Researcher: The target is a PIN domain-containing protein from Cyanophyceae, with this sequence: MTLWILDTDMVSLLLRRHPVVSQRVLENGADVAISIITVQEIFNGWVVRINQAKSVEELVMLYSQLHKAILLCKRVPVLNFEETASQQLTALFQDCPSLTKQRLQKDMRIAAIALSRKATIVTRNYRDFSQVPKLVIEDWTR

The starting minibinder is: DEMRELQALMREVFRARDKKIDRAAFERLVADYEVLFFLLLFTEDVDSPEFLRKLESIRRAAEVIYAQALAQ

Structure prediction before any mutation:
């Protein structure tokens, strides 16, 4: 039984009703999850936008988007970053020191969760994730 | 939770789509399921009688199609 972890980009495509991503999620929804890293990114994105709002009128829409992010987390399984993922990340950084770059930190945390769960990462960012040994990657836009 | 059980059933229905099944019913089922799925993502009140009746209607239709596939 395959477990698929959608990265943040794939979740954004799903919420915008991308036809191919939507169909794959409908077909495999029992086996689809997101990571706590994606939750962090989505919430941070809306919190930043709320703090930068230029008008009161924007606040209704912005808080509505944050509220929808909460609803998403209630409806889709969220995989935590646990000790097994921590061990995978430590080993990954020892084996591949170039992956410790600041820009890659969140993606490597998602990859560590996927390795610990023997899950497939669903992403358009093949370039960065393909550097992780043994990681299974799919792109649900193709 | 009833939605997660429906998702598991729909996984099996989709995997059986190449079997000899009522194609028109399958297409209606998939369309109704898509509506329910995205309603769930954007609706706070998922315990309403209306939502639960729609969920049960979809579940029953999925069971009929899955039974057709198993008879192959």
């Amino acid at each position: 039984m395959t477990l698929w972890i959608l990265d943040t980009d794939m979740v954004s495509l799903l919420l915008r009703r991308h036809p191919v991503v939507s169909q794959r999620v409908l077909e495999n929804g029992a086996d689809v999850a997101i990571s706590i890293i994606t939750v962090q990114e989505i919430f941070n994105g809306w919190v930043v936008r709320i703090n930068q709002a230029k008008s009161v009128e924007e606040l209704v829409m912005l808080y509505s988007q944050l509220h929808k992010a909460i609803l998403l987390c209630k409806r889709v399984p969220v995989l935590n970053f646990e000790e097994t993922a921590s061990q995978q990340l430590t080993a990954l950084f020892q084996d591949c020191p170039s992956l410790t770059k600041q820009r890659l930190q969140k993606d490597m945390r998602i990859a560590a969760i996927a390795l610990s769960r023997k899950a497939t990462i669903v992403t358009r960012n093949y370039r960065d994730f393909s550097q992780v040994p043994k990681l299974v990657i799919e792109d649900w836009t193709r | 939770d009833e939605m997660r059980e429906l998702q598991a059933l729909m996984r099996e229905v989709f995997r059986a789509r190449d079997k000899k099944i009522d194609r028109a019913a399958f297409e209606r089922l998939v369309a109704d399921y898509e509506v329910l799925f995205f309603l769930l993502l954007f609706t706070e009140d998922v315990d309403s009688p209306e939502f639960l009746r729609k969920l049960e209607s979809i579940r029953r239709a999925a069971e009929v199609i899955y039974a057709q596939a198993l008879a192959q």

Modeller: The structures and binding effects here all come from a prediction model, so they are plausible estimates rather than measurements.

Researcher: What does Glu44Asp do, in the loop after the binder's second helix?

Modeller: Predicted affinity is about the same, so the starting design stays as the parent. The shorter acid still rests against target Leu71 and adds a salt bridge to target Lys74, but that pairing brings no evident benefit.

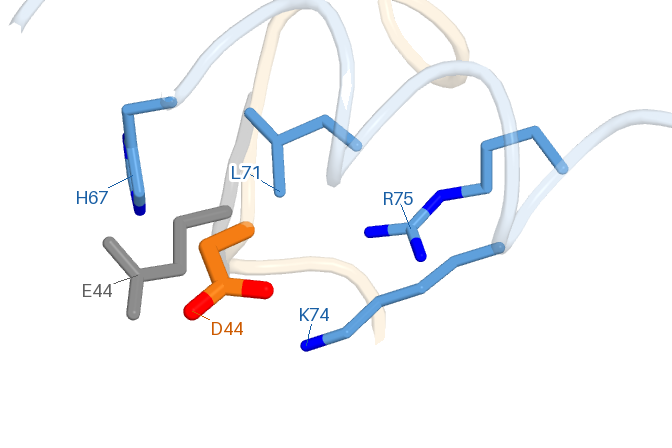
Glu44Asp is shown with the old side chain in gray, the new one in orange, and target His67, Leu71, Lys74 and Arg75 in blue. These views use one predicted model apiece and draw its polar contacts as dashes; some don't hold up in repeat predictions, and the text doesn't count them.

Researcher: And Glu34Ile + Phe38Tyr, within the second helix?

Modeller: The modelled interaction gets much weaker. In the parent, Glu34 forms a salt bridge with target Arg17 and touches target Leu26, while Phe38 lies against target Leu14, Arg17 and Ser22. This candidate cannot be placed reliably on the target. Removing the charge or adding the hydroxyl could be responsible.

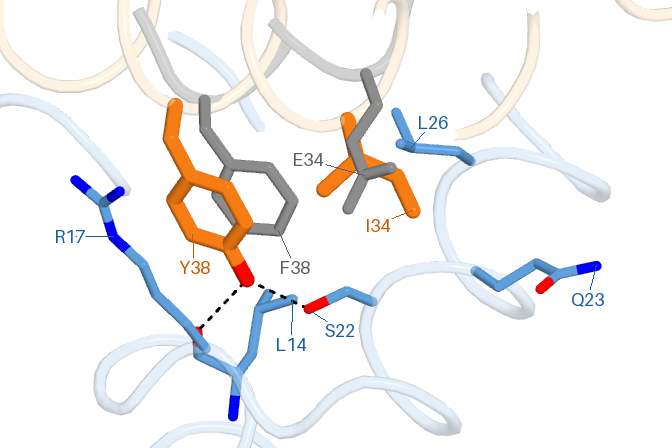
Glu34Ile + Phe38Tyr is shown with target Leu14, Arg17, Ser22, Gln23 and Leu26.

Researcher: How does the loop mutation Val46Leu fare?

Modeller: It is computed to be unfavorable. Both side chains contact target Arg75, so the contacts alone don't explain the loss.

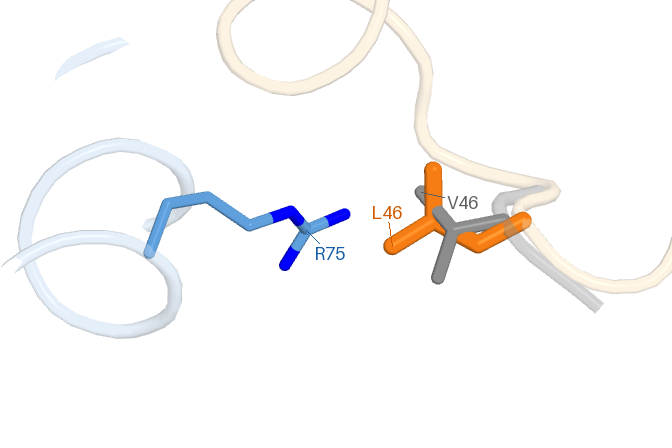
Val46Leu is shown beside target Arg75.

Researcher: What about Arg15Val + Phe37Gly, in the first and second helices?

Modeller: Predicted affinity is far lower, with no dependable binding arrangement. Binder Arg15 only grazes target Asp31, whereas Phe37 covers target Val25 and Leu26. Glycine removes that hydrophobic cover and tends to destabilize helices, making it the likelier cause, though the mutations aren't separated.

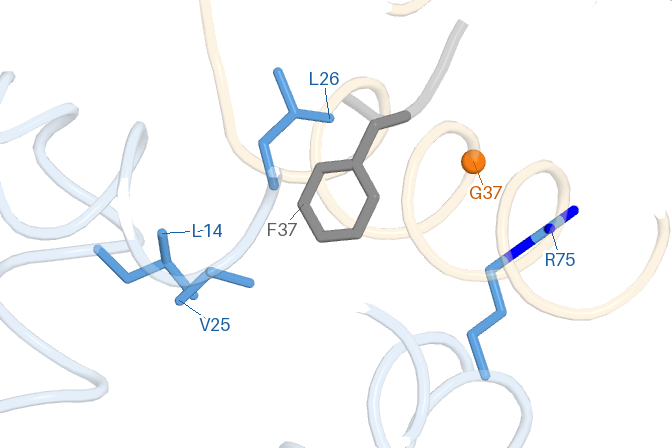
Phe37Gly is shown with target Leu14, Val25, Leu26 and Arg75.

Researcher: What happens with Arg17Gly + Phe42His, in a binder loop and the second helix?

Modeller: The pair is predicted to be tolerated, without a gain, and isn't kept. Binder Arg17 loses its salt bridge to target Glu27. Phe42 sits against target Leu15, while histidine only brushes that residue and target Leu71. Binder Glu44 picks up a contact with target His67, so the losses may be either minor or compensated.

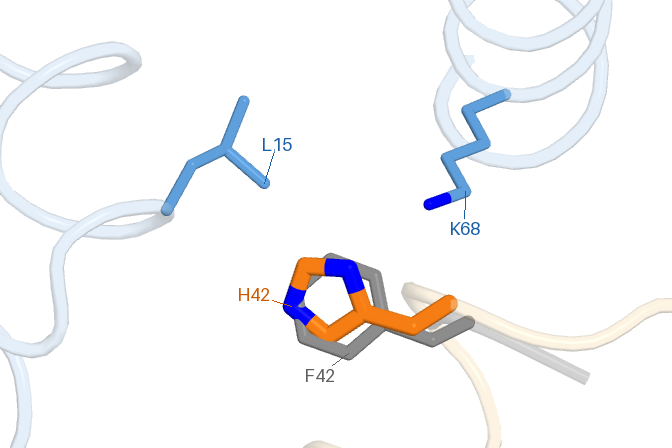
Phe42His is shown with target Leu15 and Lys68.

Researcher: And Phe14Ile, in the first helix?

Modeller: This candidate is expected to be a much weaker binder. The parent's ring lies across target Leu26 and Glu27, and with isoleucine the binder's placement becomes uncertain. Hydrophobicity alone seems insufficient here: a branched side chain probably can't reproduce the ring's reach and flat surface.

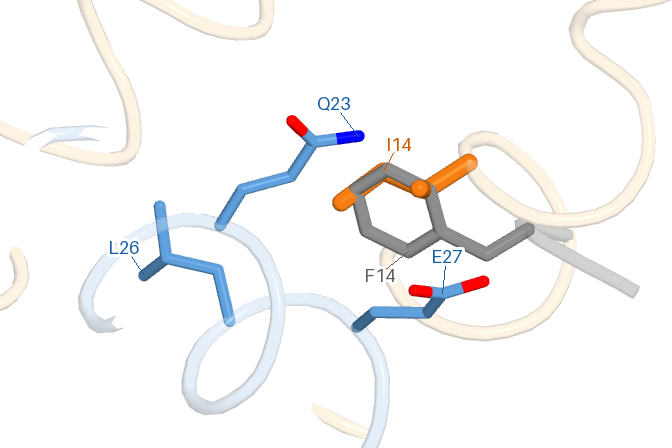
Phe14Ile is shown with target Gln23, Leu26 and Glu27.

Researcher: What does Thr43Gly do, just after the second helix?

Modeller: The modelled interaction is essentially unchanged, and the parent stays. Threonine makes a backbone hydrogen bond to target Arg75, while glycine only skims target Leu71 and Arg75. That bond appears dispensable.

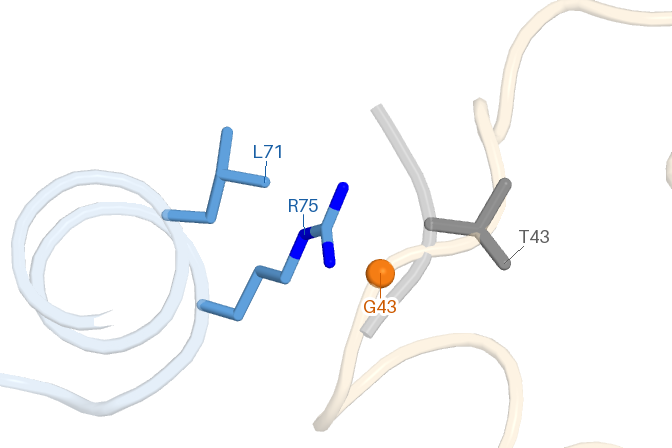
Thr43Gly is shown with target Leu71 and Arg75.

Researcher: How about Asp1Ser + Gln7Met, at the N-terminus and in the first helix?

Modeller: Predicted affinity is higher, and this candidate becomes the parent. Binder position 1 has no lasting target contact either way. Methionine lies against target Gly29 and Ala30, as glutamine does, and its flexible, nonpolar chain may suit those small residues better. The gain still belongs to the pair.

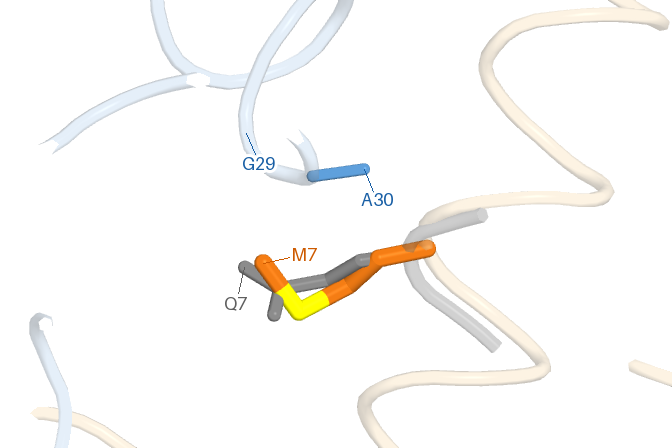
Gln7Met is shown with target Gly29 and Ala30.

Researcher: From that parent, what does Met7Val + Glu34Phe give?

Modeller: It is predicted to be severely damaging, leaving no trustworthy model of the complex. Valine has less reach than methionine toward target Gly29 and Ala30. Phenylalanine cannot replace glutamate's salt bridge to target Arg17, and it adds bulk beside target Leu26. Either mutation could account for the result.

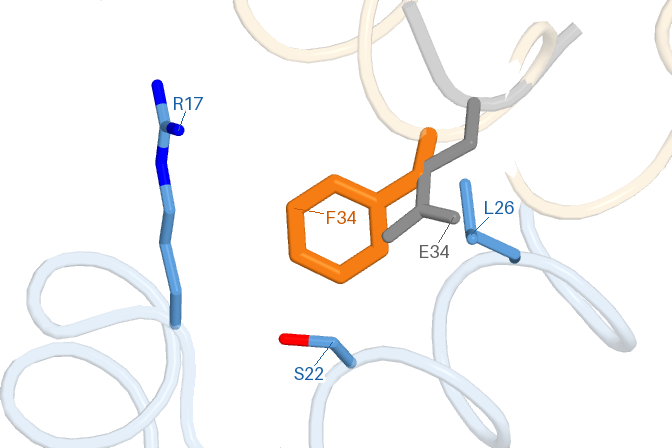
Glu34Phe is shown with target Arg17, Ser22 and Leu26.

Researcher: And Glu56Arg, in the third helix?

Modeller: The charge reversal is computed to be neutral and isn't carried forward. Neither residue makes a persistent contact with the target, which probably explains the indifference.

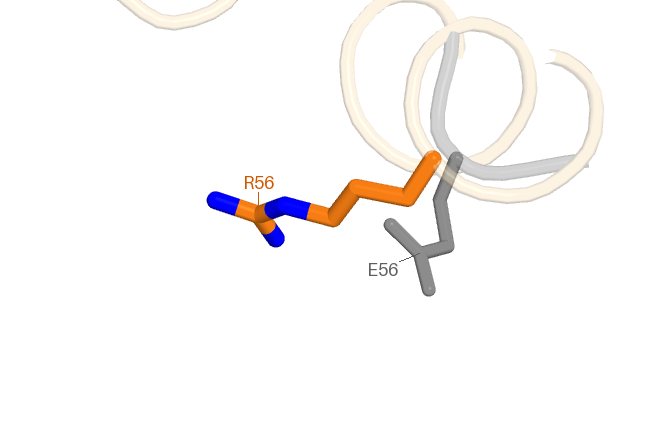
Glu56Arg is shown, with no target residue near enough to draw.

Researcher: What about Met7Ile + Ala61Ser, in the first and third helices?

Modeller: The modelled interaction gets far weaker. Isoleucine still meets target Gly29 and Ala30, but binder Arg4 loses its hydrogen bond to the backbone of target Ala30. Position 61 doesn't engage the target in either form. Branching near the backbone at position 7 might shift the first helix, or serine might disturb the binder's own fold.

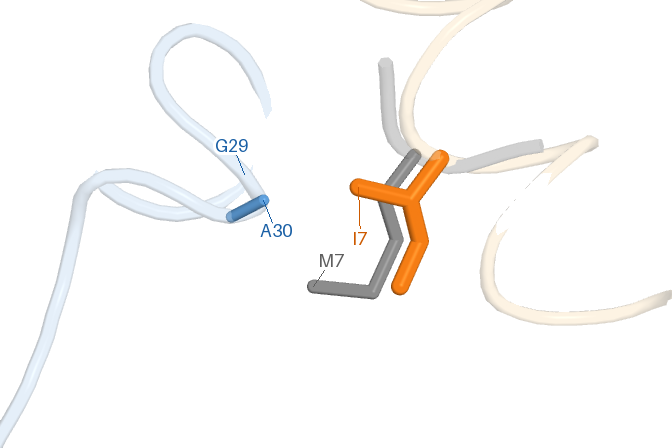
Met7Ile is shown with target Gly29 and Ala30.

Researcher: How does Leu39Arg + Thr43Asp fare, in the second helix and the following loop?

Modeller: This candidate is expected to be a stronger binder and takes over as the parent. Aspartate keeps the backbone hydrogen bond to target Arg75, and neither residue at position 39 holds a target contact, so the contacts offer no clear reason. A negative charge near that target arginine might help, but neither mutation is isolated.

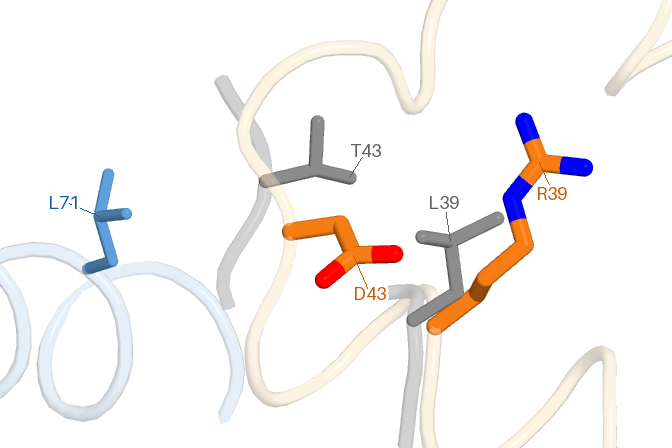
Leu39Arg + Thr43Asp is shown with target Leu71.

Researcher: What happens with Phe14His + Glu34Asp?

Modeller: Predicted affinity is much lower. Histidine keeps the contact with target Glu27 but loses target Leu26, and the salt bridge from binder Arg17 to target Glu27 disappears. Asp34 preserves both the bridge to target Arg17 and the contact with target Leu26. That points toward the smaller, more polar ring at position 14, in line with Phe14Ile, though the shorter acid may contribute.

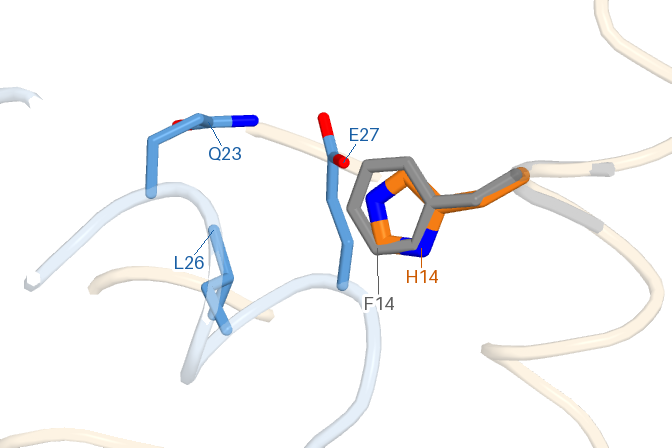
Phe14His is shown with target Gln23, Leu26 and Glu27.

Researcher: And Met7Ser alone?

Modeller: It is computed to be unfavorable, so methionine stays. Serine touches target Ala30 but no longer reaches Gly29, and binder Val46 loses its contact with target Arg75. This single mutation supports a role for methionine, plausibly through fuller coverage of that target loop.

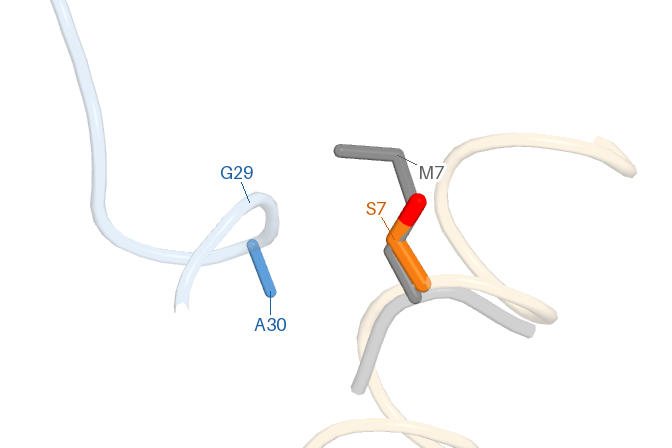
Met7Ser is shown with target Gly29 and Ala30.

Researcher: What does Leu40Tyr do, in the second helix?

Modeller: The modelled interaction gets stronger, making this the parent. Like leucine, tyrosine lies against target Arg75 and makes a backbone hydrogen bond to it. Nearby, binder Leu41 gains a contact with target Leu72, and binder Phe42 gains target Leu14 and Lys68. Aromatic rings can stack well with arginine, and this one may settle the end of the helix more snugly on the target.

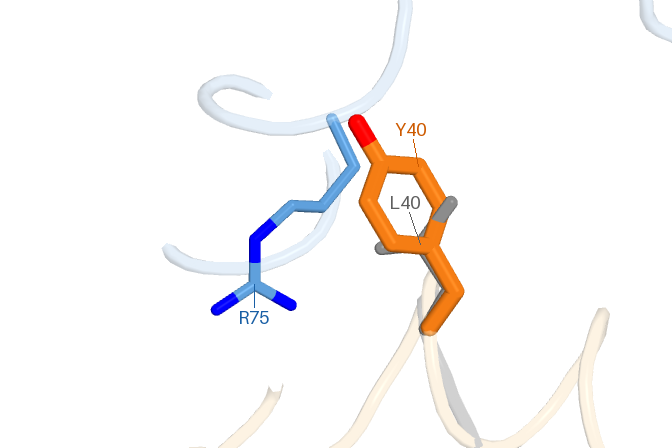
Leu40Tyr is shown beside target Arg75.

Researcher: How about Phe38Ser + Phe42Tyr, in the same helix?

Modeller: Predicted affinity hardly moves, and the parent is retained. Phe38 contacts target Arg17, Ser22 and Leu26, whereas serine only grazes that arginine, and binder Glu34 loses its salt bridge to it. Phe42 meets target Leu14, Leu15, Lys68 and Leu72. Tyrosine instead hydrogen bonds to the backbone of target Leu14 and rests against target Arg17 and Lys68, which may offset the losses.

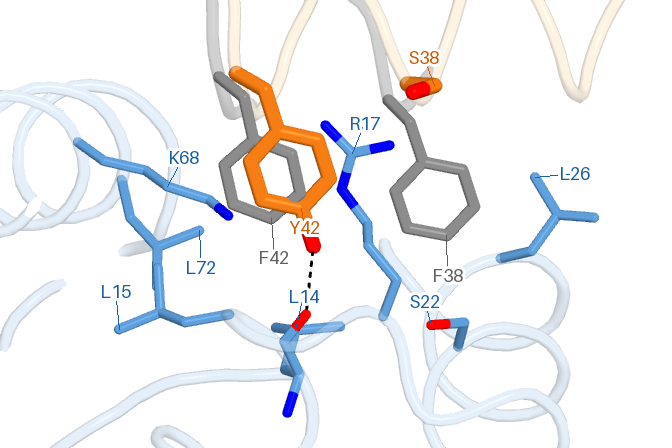
Phe38Ser + Phe42Tyr is shown with target Leu14, Leu15, Arg17, Ser22, Leu26, Lys68 and Leu72.

Researcher: Which candidate ranks best overall?

Modeller: The one carrying Asp1Ser + Gln7Met + Leu39Arg + Leu40Tyr + Thr43Asp. It is expected to be a much stronger binder than the starting design, and its interface is predicted with confidence. Its sequence is: SEMRELMALMREVFRARDKKIDRAAFERLVADYEVLFFRYLFDEDVDSPEFLRKLESIRRAAEVIYAQALAQ

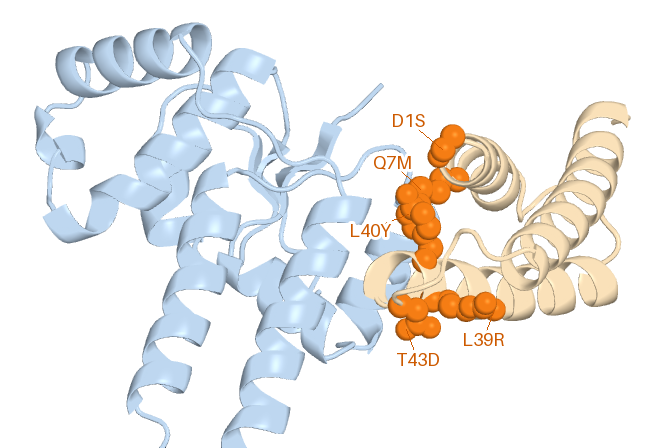
The whole final complex is shown with the target in pale blue, the binder in pale orange, and side chains that differ from the start as orange spheres.

Researcher: What does this target want from a binder?

Modeller: The predictions favor aromatic cover around target Val25, Leu26 and Glu27, supplied by binder Phe14 and Phe37, with the clearest evidence for Phe14. At binder position 7, they favor methionine's long, unbranched chain against target Gly29 and Ala30. Beside target Arg75, they prefer tyrosine to leucine at binder position 40 and valine to leucine at 46. Binder Arg39 and Asp43 are favored as a pair.

Keeping binder Glu34 is prudent, since every candidate replacing it has much lower predicted affinity. However, each also carries another mutation, and its salt bridge can be lost without a net penalty. There is more latitude at binder positions 43, 44 and 56, and in certain combinations at 17, 38 and 42.

The predictions argue against giving up the phenylalanine at 14 or 37, and against short or beta-branched residues at 7, although the evidence on position 37 and on branching comes from paired mutations. They also give little reason to count on an extra salt bridge: close side-chain fit along the first two helices appears to matter more.